Scientist: The target is a nucleotidyl transferase AbiEii/AbiGii toxin family protein from Thermodesulfobacteriota.

Target sequence: MSGEAVIHIDILSDAQKKVLPALGKALANTDFYLAGGTALALQVGHRQSMDFDWFIPKLGDPEILFNRLKSLDIVFEIQSISFETVYLSIGTIQMSFIGYEYPMLQPKVLWTEFGVHLAGMNDIACMKLSAIASRGSRKDFF

Starting minibinder: MERKVDLSEEEEDKLADKFISLFNRIMNDDSLSDKSKDEFTLLLLFQIDYYFGDEDERRRRRQ

This is the structural model for those sequences.
């Protein structure tokens, strides 16, 4: 039985597949990685997932991200910018770019077709629980 | 849209604490193989999504 992850690209819409080549080039040689529900669905294949949620240890100045997207002629619309968080859309596809400073529990998975990394499942679980705990126990997200 | 019926804020906090405690206990159990930890984590992820919905989607809705 193989222990290697299989990437289930069929859980993505045609629109998502269409943006991935340019988006992968824009994020190449950065510390961004995919996590959240789409990263899980790519690894498990259990359902479709409509968004891309990107994470990086430190987001920093969002203009660096925007310039990378512009340099590849990617048209995007900024939804919001806050501390270490950018929400934007490319066409109909919603995306987030979020700073996540905590160390990973396990190695990331390389998705060679597009040159992007995915968080492993233990890290996806940790990140989901951290987000839930922050909402429930600390009401200062405002 | 697979969220369970609405939980109160207190109920959500208690359930989240239980999931966090269980996750931490499993991750810190050196008697478990990496494969066993992965299997537990997958089951836990399905439970998280059942009770809280996709946290990324929830985060976007709050924005």

Colleague: Every structure and outcome here is a computed prediction, not a laboratory measurement.

Scientist: With E12->D, F52->H and E55->N, does the binder become less sticky?

Colleague: Yes, far less, in the prediction, with no reliable placement. Binder E12 had no lasting contact, E55 grazed target K128 and A131, and F52 rested on target I132. Losing that hydrophobic contact may matter, but no swap is isolated.

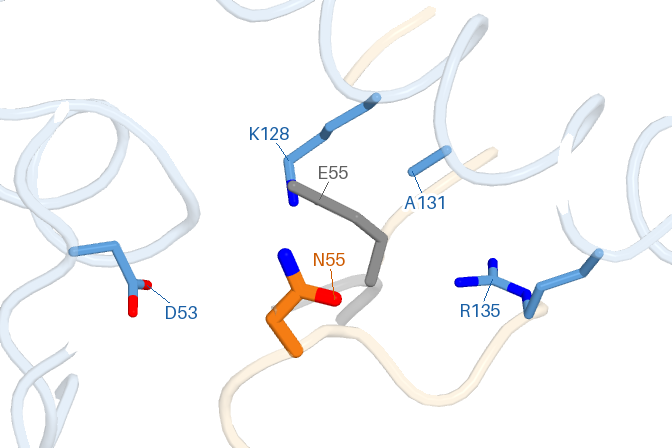
E55->N beside target D53, K128, A131 and R135, with the old side chain gray, the new orange and the target blue. Only one of the repeated predictions is pictured each time, with dashes for its possible hydrogen bonds; the text follows the consensus of the predictions, so the two can differ.

Scientist: Do T41->F and E55->Y strengthen or weaken the complex?

Colleague: They should weaken it greatly, leaving its arrangement uncertain. Binder T41, in the second helix, touched target M121 and hydrogen-bonded to N122. Phenylalanine cannot make that side-chain bond, though either new ring could be responsible.

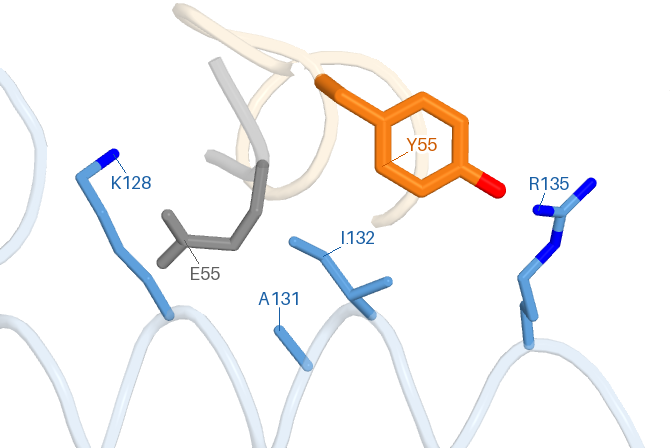
E55->Y near target K128, A131, I132 and R135.

Scientist: Could R59->M weaken the interaction?

Colleague: Unlikely; it should stay similar. Arginine lay against target I98, while methionine only brushes F55, Y87 and I98, suggesting the charge is dispensable. The starting design remains the reference.

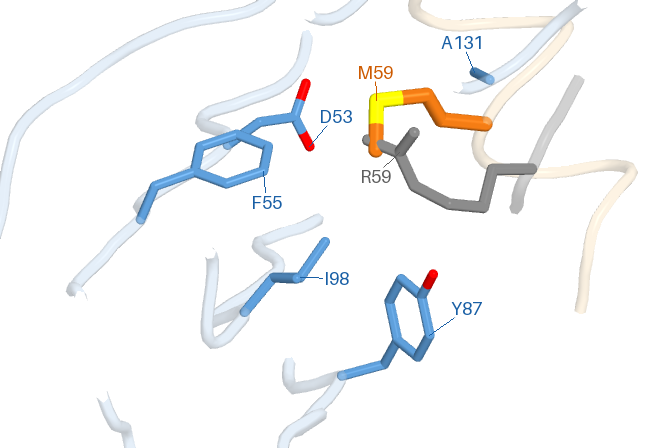
R59->M near target F55, Y87 and I98.

Scientist: Does L45->F make the binder less sticky?

Colleague: Yes, it is predicted to be much less sticky, with no dependable fit. Leucine nestled among target L40, I124, A125 and K128, a pocket probably too tight for a rigid ring.

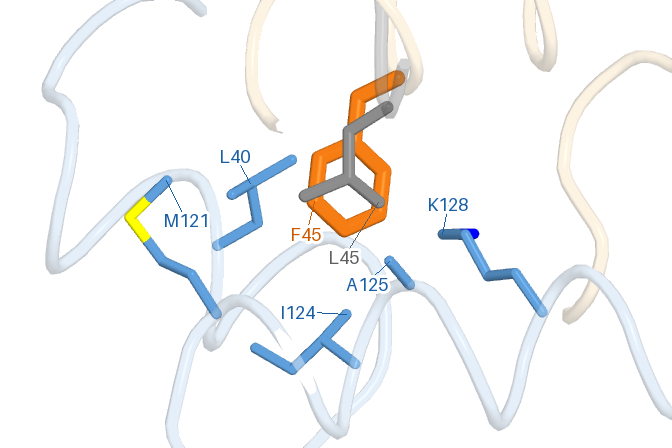
L45->F among target L40, I124, A125 and K128.

Scientist: Does F46->S strengthen or weaken the complex?

Colleague: Neither, by prediction. Serine gives up the ring's contact with target H46, which apparently contributes little. The reference stays.

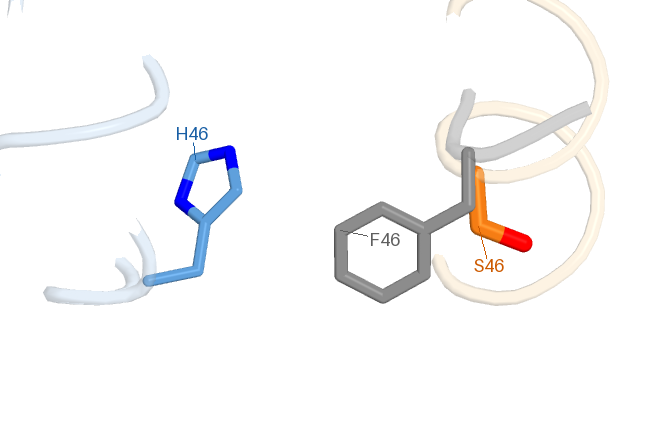
F46->S beside target H46.

Scientist: Could E12->R, in the first helix, weaken the interaction?

Colleague: Unlikely; it should strengthen it, so this becomes the reference. Neither side chain holds a steady contact. The binder shifts, and its D38 gains hydrogen bonds to target Q106 and N122, but those also appeared with R59->M without benefit. The contacts leave this gain unexplained.

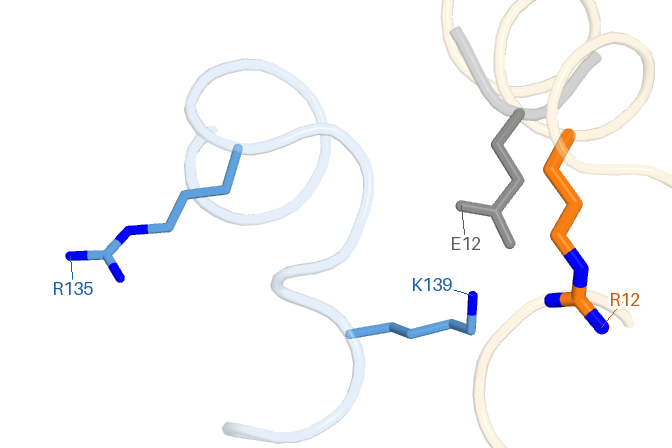
E12->R near target R135 and K139.

Scientist: With L45->I, D56->I and R59->M, is the binder less sticky?

Colleague: No, it is modelled as stickier, and all three enter the reference. As the binder shifts, its I45 keeps most of leucine's pocket. Its I56 meets target K128 and I132, where aspartate had no stable partner, and its M59 settles on target A131, whereas arginine skimmed D51. Added hydrophobic packing plausibly helps, though the credit cannot be divided.

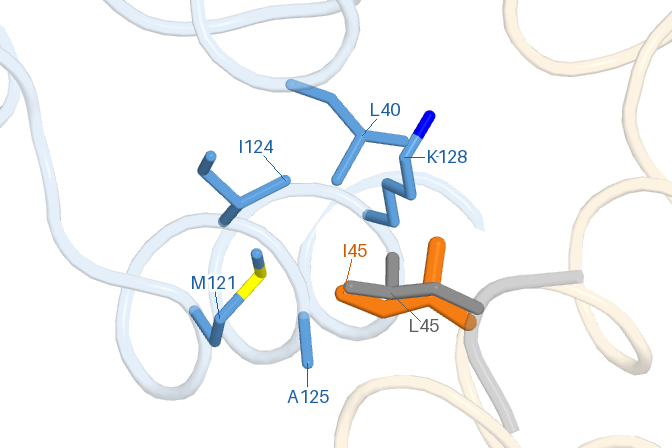
L45->I among target L40, M121, I124, A125 and K128.

Scientist: Do F23->Q, I45->V and R60->F strengthen or weaken the complex?

Colleague: They are predicted to weaken it sharply. Binder F23 covered target L105, N122, A125, C126 and L129; glutamine instead bonds to N122 and touches F142. Valine loses target L40 and I124. Binder F60 finds new packing, including target F55 and Y100, but loses the backbone hydrogen bond to Y87. Poorer filling of the hydrophobic site may outweigh the new contacts.

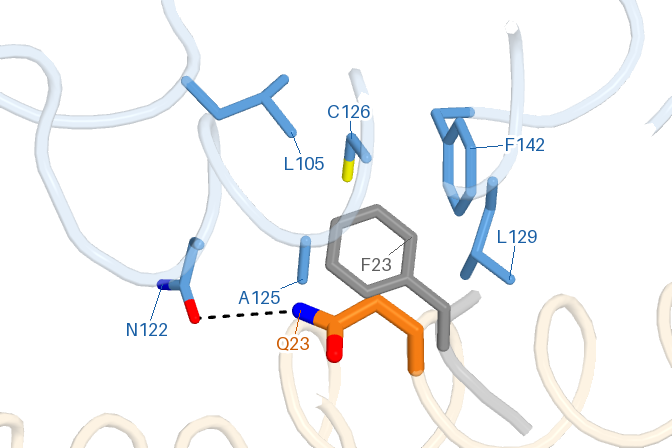
F23->Q near target L105, N122, L129 and F142.

Scientist: Could A16->F weaken the interaction?

Colleague: Unlikely; it should stay comparable, so the reference holds. Alanine touched target I132, and the ring adds L129, A133 and R138. Binder I20 loses target A133, however, so contacts may partly be traded.

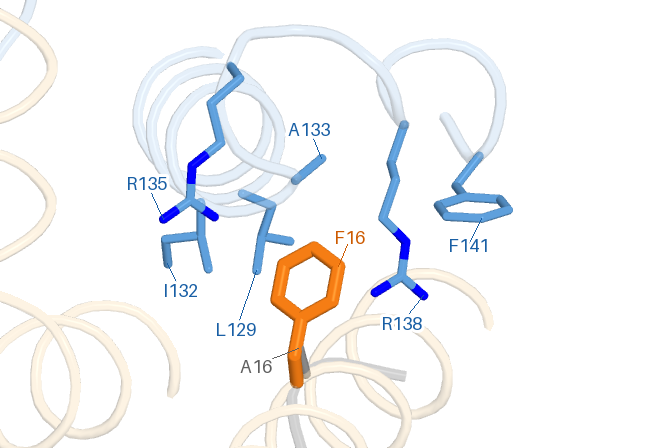
A16->F against target L129, I132, A133 and R138.

Scientist: With E9->R, A16->Y and F23->A, does the binder lose stickiness?

Colleague: Yes, severely, in the prediction, and its position becomes uncertain. Binder E9 had no persistent partner, and position 16 has accepted a ring. Removing F23 from its broad target patch is therefore the likeliest cause, although it is not isolated.

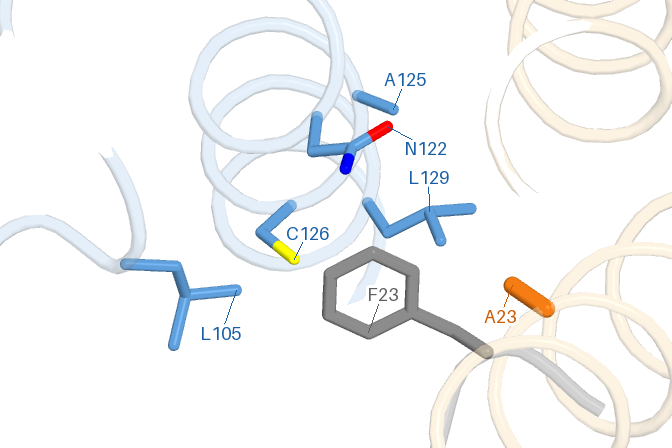
F23->A near target L105, N122, A125, C126 and L129.

Scientist: Do F19->M, T41->M and I56->W strengthen or weaken the complex?

Colleague: Neither is expected, and the reference stands. The binder shifts, with position 19 still grazing target L129. Binder M41 trades the hydrogen bond to target N122 for wider packing, so that bond seems replaceable. Binder W56 only brushes the surface where isoleucine sat against target K128 and I132.

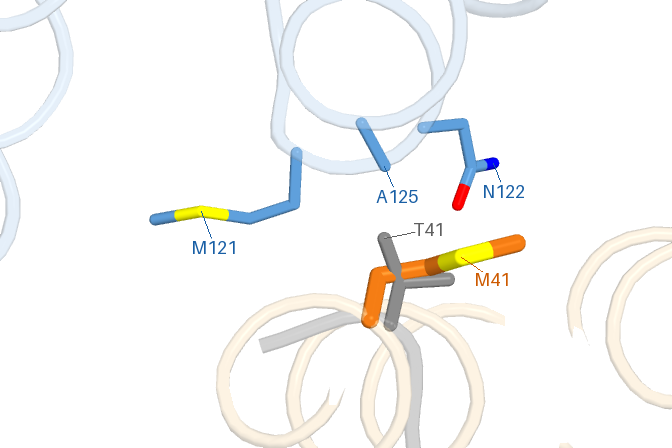
T41->M beside target M121, N122 and A125.

Scientist: Could M27->F and Q63->S weaken the interaction?

Colleague: Yes, they likely weaken it. Binder F27 adds target L105 and F142 to methionine's contact with N122. At the binder's tip, though, serine loses glutamine's hydrogen bond to target S82 and its packing on T85 and Y87. That lost anchor may explain the decline, or the ring may fit poorly.

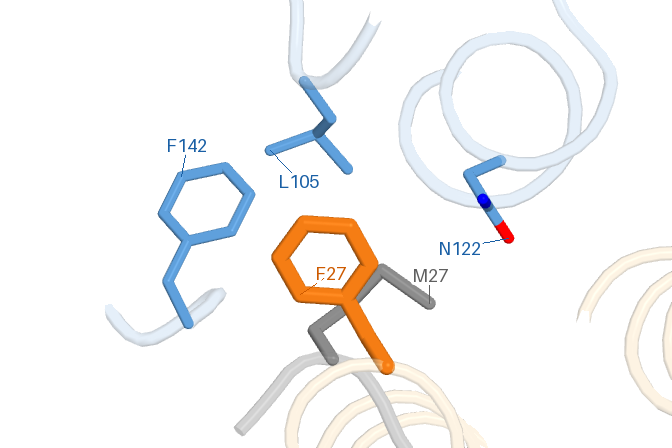
M27->F near target L105, N122 and F142.

Scientist: With A16->F and I56->L, is the binder less sticky?

Colleague: No, it should be stickier, and both join the reference. Binder F16 again spreads from target I132 onto L129, A133 and R138, while leucine keeps isoleucine's partners, target K128 and I132. Binder I48 gains target K128, and binder E55 gains target R135. Since A16->F alone was neutral, leucine's shape or the pairing probably matters.

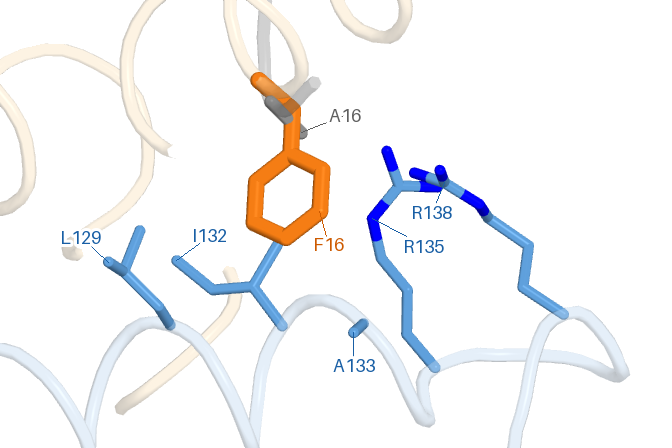
A16->F beside target L129, I132, A133, R135 and R138.

Scientist: Do F46->K and M59->Y strengthen or weaken the complex?

Colleague: They should weaken it. Lysine loses target H46, and tyrosine keeps target R135 but loses A131. Serine was tolerated at binder position 46 earlier, so lysine's charge or tyrosine's bulk seems likelier to blame than the missing phenylalanine.

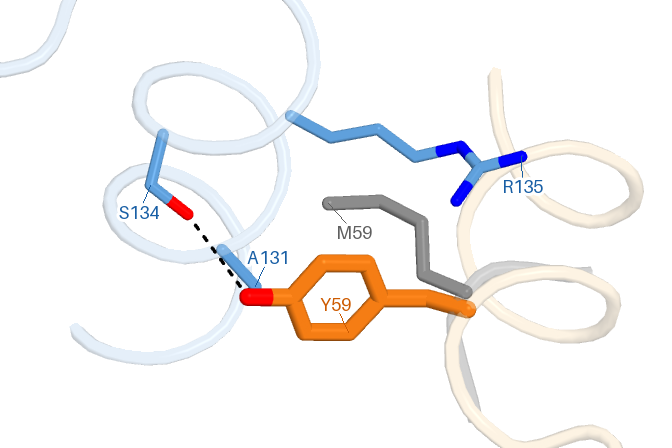
M59->Y near target A131, S134 and R135.

Scientist: Could E2->P weaken the interaction?

Colleague: Unlikely; it should change little. Neither residue engages the target from this binder loop, and the reference is kept.

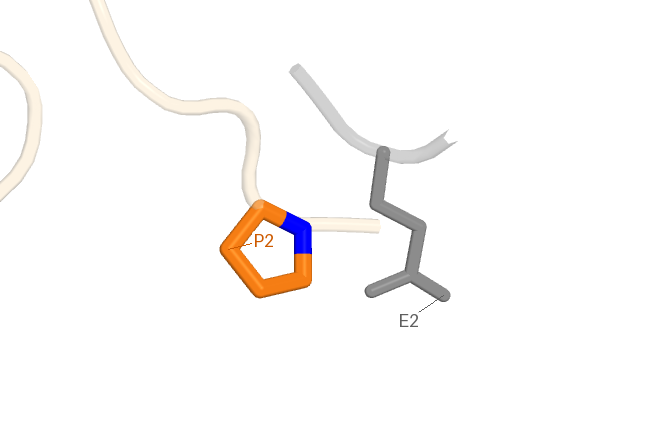
E2->P, with the old binder laid onto the new pose and no target residue close enough to draw.

Scientist: With F46->L and D49->S, does the binder become less sticky?

Colleague: Yes, far less by prediction, with no trustworthy arrangement. Binder F46 touched target H46, and binder D49 formed a salt bridge with target K128. Given the earlier tolerance of F46->S, the broken bridge is the stronger suspect.

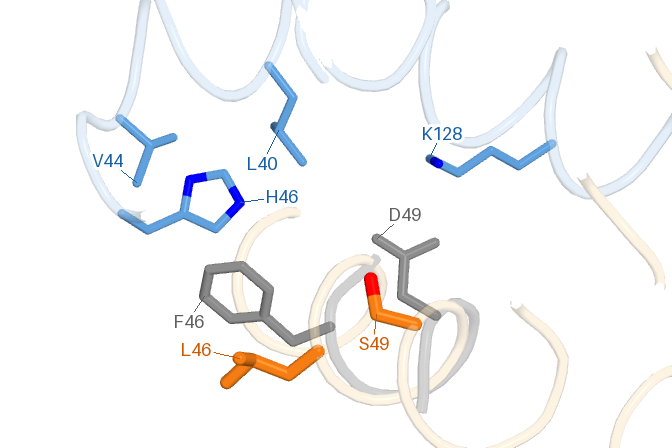
F46->L and D49->S near target H46 and K128, with the variant laid onto the earlier design's pose.

Scientist: Which candidate is best overall?

Colleague: The one carrying E12->R, A16->F, L45->I, D56->L and R59->M. It is predicted to bind far better than the start, with a confidently modelled interface.

Its sequence: MERKVDLSEEERDKLFDKFISLFNRIMNDDSLSDKSKDEFTLLLIFQIDYYFGDELERMRRRQ

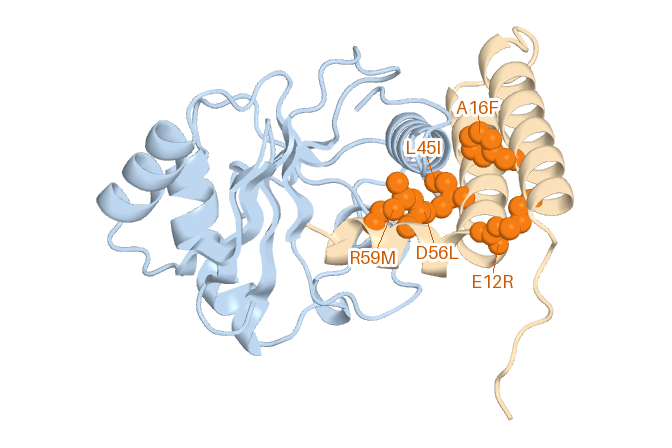
The whole final complex, target pale blue and binder pale orange, with side chains that differ from the start as orange spheres.

Scientist: What does this target want from a binder?

Colleague: The predictions favor hydrophobic coverage of the target helix running from M121 to S134. That means an aromatic ring at binder position 23, leucine or isoleucine at 45, and nonpolar side chains at 52, 56 and 59, with F16 accompanying L56.

Around that core, they favor acids facing the target's basic residues: binder D49 with target K128, binder D13 and E55 with target R135, and binder D17 with target R138. Binder R60 and Q63 reach target Y87, and arginine at binder position 12 helps for unclear reasons.

The clearest thing to avoid is phenylalanine at binder position 45. Replacing binder F23, F52 or D49, or shortening Q63, also looks risky, though that evidence comes only from combined swaps.